A single tryptophan, set in a helix between two histidines, marked one end of the site on our target, a flavodoxin from Chloroflexota. The structures and effects I describe all came from a predictive model, and real binding may differ.

The target sequence: MYRILVTYASKIGSTIDVAEVIAKMLEDHDIRVDLYEIENAPSDLDKYDAVVVGSPIRRGAWLPEAVNFVKQHKAALYRKPVAYFVTCLTLQNDTPENHNEVYHYIDPVLDMLHPIDVGLFAGKLDTEELPLATRLMMRLKRVKEGDFRDWDLIRHWALHLRQMIKSRLQDPVLA

The starting design, a 76-residue minibinder: MRIYYEFSDPENVTITARSGREYVLLIRPVQPYDEDGNPLPSSWDVLVHSKGGRSRYYRLKDEDEVRELIRRIRRR

This is the structural model for those sequences.
């Protein structure tokens, strides 16, 4: 029985939903998945065979909680397969330029620990939670509200990640 | 139009350039399909990262372009 931790930073709910789908798709008859917001994640990661860490992009970076989680647990995470996922409104337009921009935003985490895979996913924009001035500026710039998440992409990424994790745990000599 | 994806296992490849700088490449072939199961244009997605450097993402059309990217990195 393998155990996988899916943990995430989120101040806005769209990343929570993505983390939940990823956790569900990673589950299998021989895989148990624990899902925690980073603030509630266990401090001892030794019971986990693999870890998935996710965060939205805010102000051109992963949330500090997610970056700090990787930094704090670096030694434990080096000993196991690690994947990252990212939610970002920029990815509603799936262009190479937008992917490049988002990867650049996570350079600090890539420097700390290079993952076995990175999932890049579009996010959701609901401006009702934003200050009025921000909402007016977004409307003037014609920023579109909506849910841009590609759930088929997210599910297929998670199922493929599951196979990658199983392969690495069954043959840990492979790099 | 609904798109289905097939992901091949990404390869983590470490390259030491001529300068001595190390790059880690995450290389993933991607094959999308339409609703009828017909293949759509595929790509080879490559993330290039070096410590302290700026990541670069490439969406390449075939394995030959990946080999050329690797050659360019080796000459850095």

That tryptophan was the target's Trp157, and the binder's first strand lay against its helix. Other binder strands and loops covered the helical stretch from Pro96 to Asp111 and the neighbouring segment from His114 to Val118. Each mutant was built on the running best, initially this design. Every mutation was in the binder.

The binder with Arg54His was expected to bind the target less avidly than the running best. From a loop, Arg54 had leaned against the target's His104 and hydrogen-bonded to it. The mutant could not be placed reliably, so I can only infer that histidine was too short to do the same job.

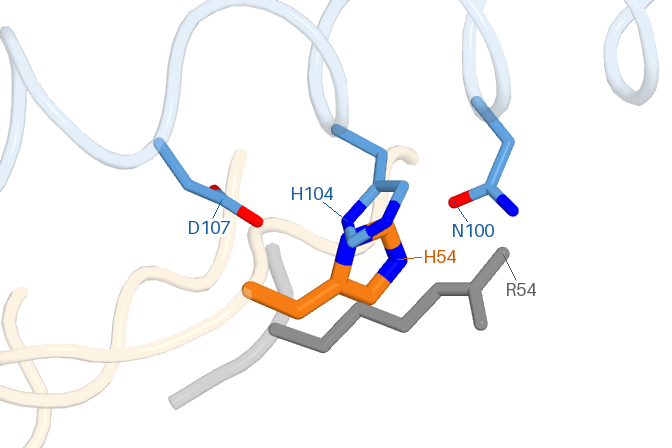
Arg54His overlaid on the earlier pose, with the old side chain in gray, the new one in orange, and the target's Asn100, His104 and Asp107 in blue. In every panel, a dashed line is a polar contact in that particular model; the text goes by what most predictions agree on, which may be fewer bonds.

The short version for His49Val: likely much worse binding. His49, on the fourth strand, had hydrogen-bonded to the target's Asp107 and Asp111 while resting against Leu110. No trustworthy complex emerged, but a valine side chain cannot form those bonds, and it may have left both carboxylates short of a partner.

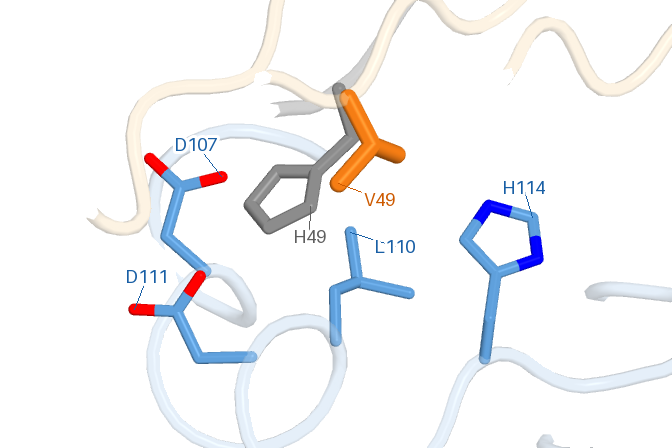
His49Val overlaid on the earlier pose, near the target's Asp107, Leu110, Asp111 and His114.

With Val24Thr, Lys51Phe and Arg54Asp, the binder likely ranked far below the running best. Val24, on the third strand, had rested on the target's His104-distant loop residue His114; Lys51 had grazed Asp111; and Arg54 had held His104. The new arrangement was uncertain. Trading two positive charges for a negative one beside an acidic helix was a plausible cause, though I could not separate the three mutations.

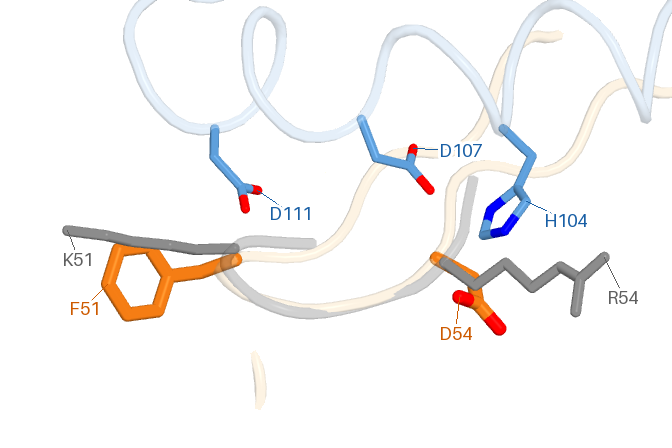
Arg54Asp and Lys51Phe overlaid on the earlier pose, with the target's His104, Asp107 and Asp111.

Asn12Arg, Val24Thr and His49Phe together were predicted to render the binder much less potent at binding. Asn12, on the second strand, had only brushed the target around Pro115, and Val24 had lain against His114. Again the model found no convincing placement. Phenylalanine kept a ring at position 49 but lacked the nitrogens that had engaged the aspartates, making it a suspect, though not a proven one.

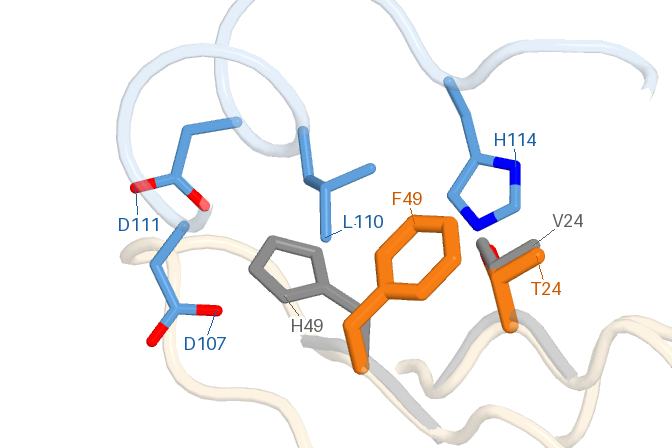
His49Phe and Val24Thr overlaid on the earlier pose, beside the target's Asp107, Leu110, Asp111 and His114.

The binder with Glu6Phe, Pro10Ser and Arg28Lys was expected to bind more avidly, and it became the running best. On the first strand, Glu6 had made no lasting contact, whereas Phe6 skimmed the target's His160. In the following loop, Ser10 sat against Met164 as the proline had. On the third strand, Lys28 preserved the arginine's salt bridge to Asp117 and hydrogen bond to the Val118 backbone. Meanwhile, the binder's Phe7 lost touch with Trp157, and both Phe7 and Asp9 gave up hydrogen bonds to His160. These contacts did not explain the gain, and no single mutation could be credited.

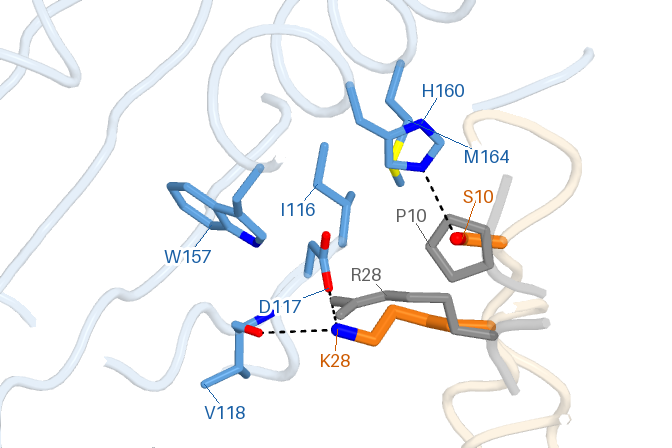
Pro10Ser and Arg28Lys, with target residues including Asp117, Val118, His160 and Met164.

For Arg2His, Arg54Glu and Arg56Ser, the short version was likely worse binding. Arg2 had by now been only loosely near the target's Asp150 and Asp152, and His2 just grazed Asp150. Glu54 still lay against His104 but lacked the hydrogen bond, while Ser56, like its predecessor, hardly reached Asn100. The binder's Tyr5 gained contact with His156. Losing three arginines against an acidic surface may have outweighed that.

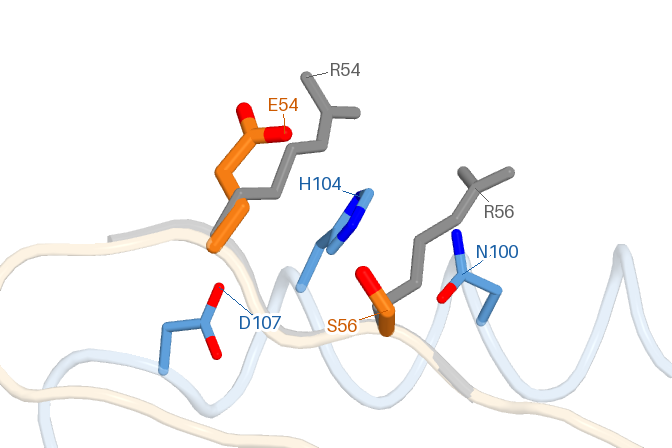
Arg54Glu and Arg56Ser, facing the target's Asn100, His104 and Asp107.

With His49Asn, the binder likely ranked well below the running best. Besides bonding to both aspartates, His49 had nestled against the target's Leu110 and His114. The mutant's position was unresolved, but the result suggested that a smaller polar group could not substitute for the ring.

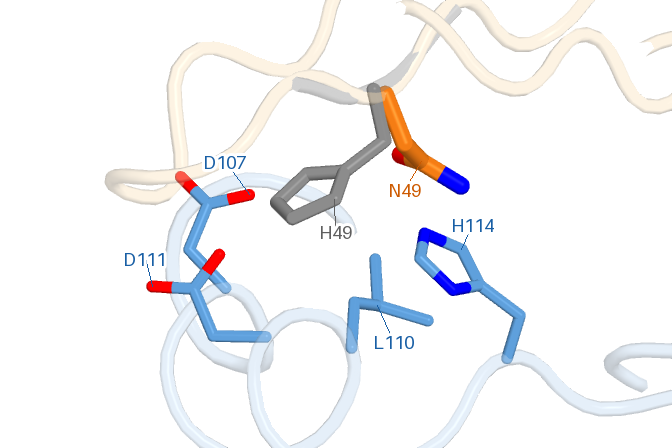
His49Asn overlaid on the earlier pose, among the target's Asp107, Leu110, Asp111 and His114.

Lys28Glu was predicted to make the binder far less potent at binding. Lysine had paired with the target's Asp117 and donated a hydrogen bond to the Val118 backbone. There was no dependable structure to inspect, but glutamate would presumably have repelled the aspartate and had no hydrogen to donate.

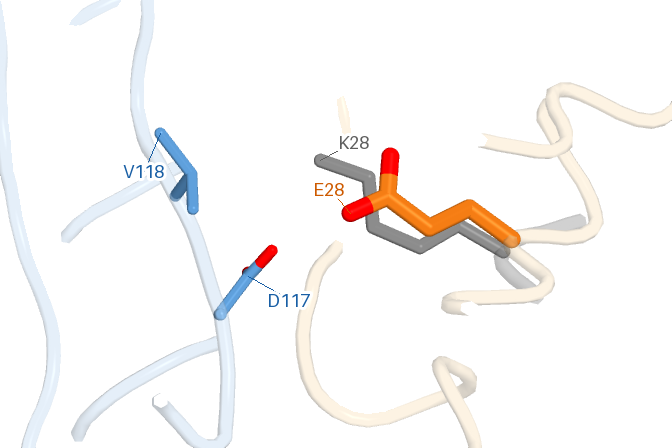
Lys28Glu overlaid on the earlier pose, next to the target's Asp117 and Val118.

The binder with Lys28Tyr was expected to bind much less avidly than the running best. The salt bridge and hydrogen bond disappeared, and tyrosine only brushed the target's Tyr103, Asp117 and Val118. The binder's Leu26 gained contact with Ile116, but Ser10, Asn12 and Arg59 each lost an interaction. Since a neutral replacement also fared badly, I inferred that the positive charge itself mattered.

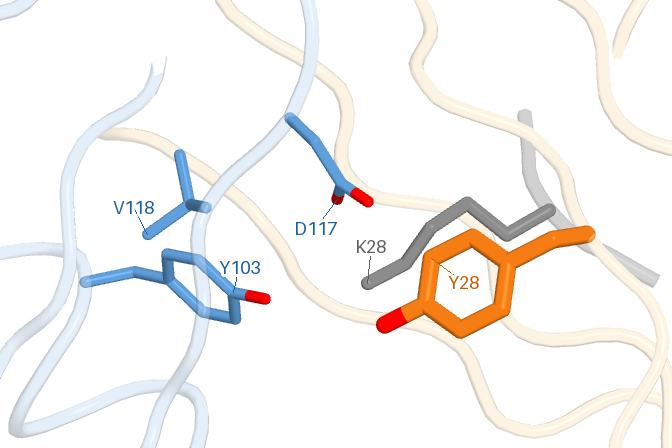
Lys28Tyr, with the target's Tyr103, Asp117 and Val118.

The short version for Ile3Tyr, Leu47Ile and Tyr57His: likely far worse binding. Ile3 had made no consistent contact, and Leu47 had pressed against the target's Tyr103. Tyr57, on the fifth strand, had spread across Pro96, His99, Asn100 and Tyr103. Shrinking that ring or reshaping the leucine could have spoiled the fit, but the complex was too uncertain to say which.

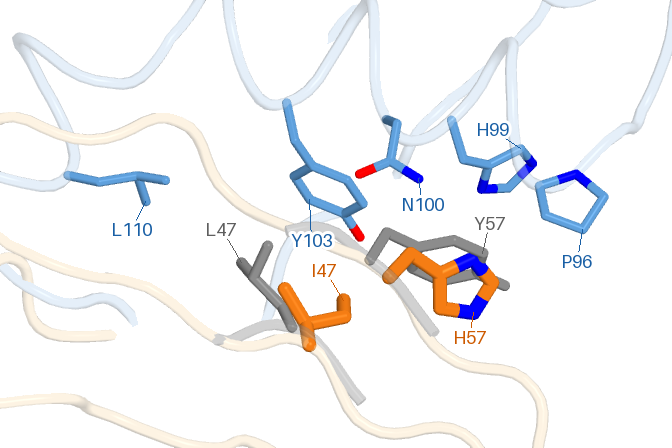
Tyr57His and Leu47Ile overlaid on the earlier pose, with target residues including Pro96, His99, Asn100 and Tyr103.

With Phe6Tyr, Leu26Phe and Arg56Lys, the binder likely ranked below the running best. Tyr6 met the target's His160 more fully than phenylalanine had, and Lys56 stayed at the fringe of Asn100. On the third strand, Leu26 had lain against Asp117, whereas Phe26 lay against Pro115. The bulkier ring may have fitted less well, though these contacts gave no clear explanation.

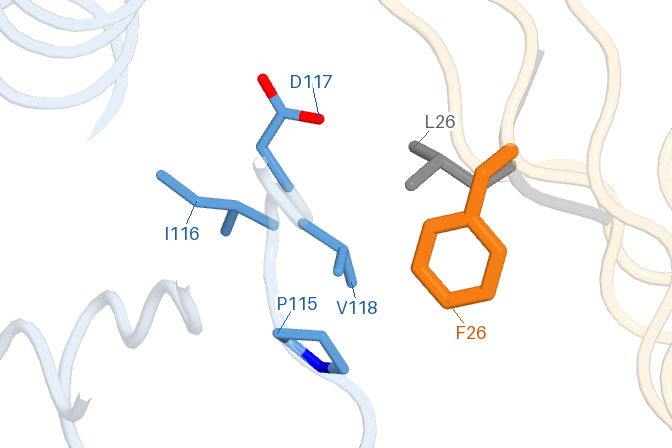
Leu26Phe, alongside the target's Pro115, Ile116, Asp117 and Val118.

Asn12Gln was predicted to render the binder more potent at binding, and it was carried forward as the running best. Asn12 had hydrogen-bonded to the backbone of the target's Pro115, while the longer glutamine merely skimmed His114, Pro115 and Ile116. The gains appeared elsewhere: the binder's Tyr5 now bonded to Asp150 and lay against it and Asp152. Perhaps releasing one tether let the first strand settle differently.

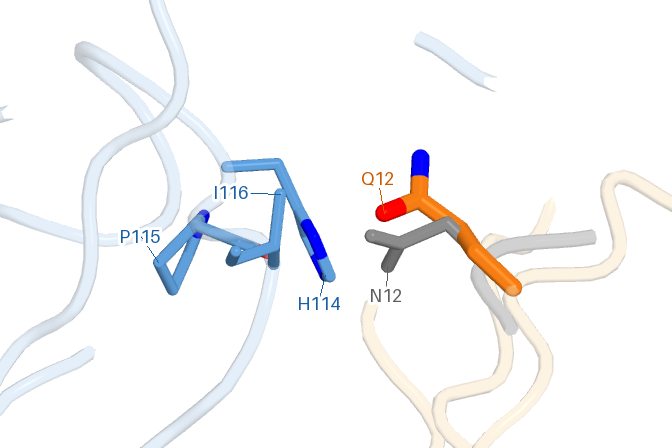
Asn12Gln, near the target's His114, Pro115 and Ile116.

The binder with Asp9Asn, Glu11Lys and His49Asn was expected to bind far less avidly. Position 9 still just grazed the target's His160, and position 11 still had no steady partner. Asn49, however, made neither of the histidine's hydrogen bonds and only faint contact with its surroundings. Tyr5 also lost its hold on Asp150 and Asp152.

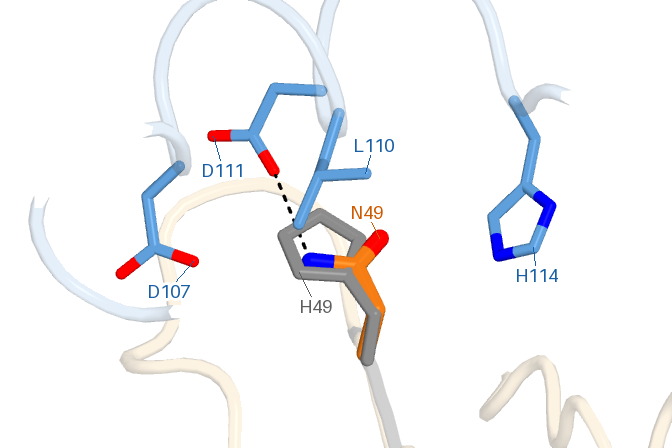
His49Asn in the triple mutant, with the target's Asp107, Leu110, Asp111 and His114.

For His49Asn alone, on this newer running best, the short version was likely much worse binding. Asparagine kept the bond to the target's Asp111 and the contact with His114, but let go of Asp107 and Leu110. The binder's Tyr5, Ser10 and Ser55 each lost a contact too. This mutation was thus enough by itself for a large predicted loss, apparently because it could not span both aspartates.

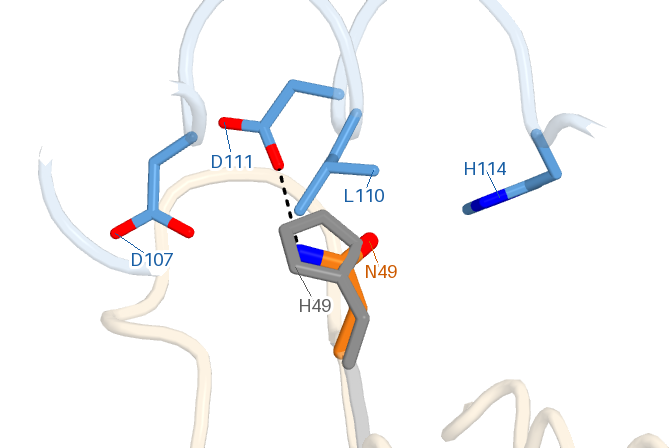
His49Asn as a single mutation, with the target's Asp107, Leu110, Asp111 and His114.

With Leu26Val, the binder likely ranked far below the running best. Leu26 had by then been resting on the target's His114, and the shorter valine scarcely reached His114 or Ile116. The binder's Arg2 gained contact with Asp152 and Phe7 regained its bond to His160, but Tyr5 lost interactions with Asp150, Asp152 and His156. Leucine's reach seemed to help seat the whole sheet.

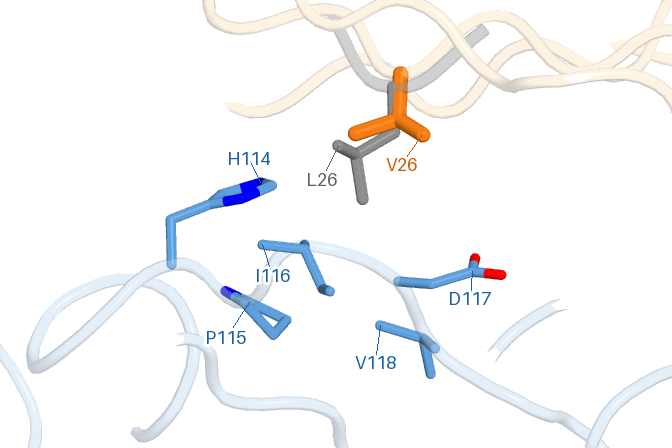
Leu26Val, beside the target's segment from His114 to Val118.

The best design overall therefore carried Glu6Phe, Pro10Ser, Asn12Gln and Arg28Lys. Its interface was modelled with confidence, and it was predicted to bind far better than the starting design.

Its sequence: MRIYYFFSDSEQVTITARSGREYVLLIKPVQPYDEDGNPLPSSWDVLVHSKGGRSRYYRLKDEDEVRELIRRIRRR

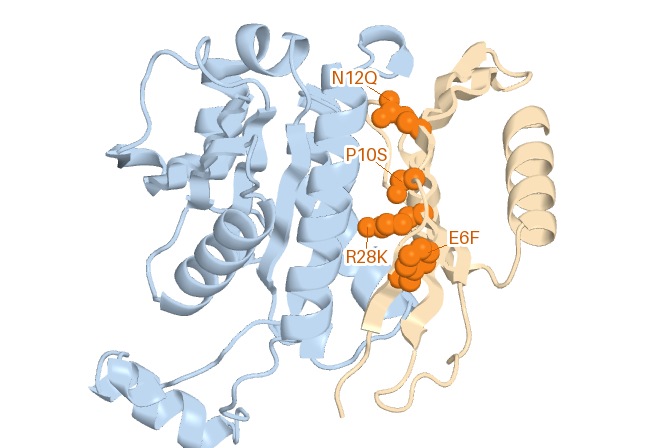
The whole final complex, with the target in pale blue, the binder in pale orange and the side chains that differ from the start as orange spheres.

So what did this target want from a binder? The predictions favored histidine at position 49, bridging the target's Asp107 and Asp111, and a positive side chain at 28, facing Asp117. They preferred leucine at 26 near His114, arginine at 54 against His104, and glutamine over asparagine at 12. The binder's aromatic residues also carried the modelled interface, though none was tested alone: Tyr5 and Phe7 along the Trp157 helix, and Tyr57, with Leu47, around Tyr103. The predictions argued against replacing His49, removing or reversing the charge at 28, and shortening Leu26, and, more tentatively, against stripping positive charge from the surface facing the target's aspartates.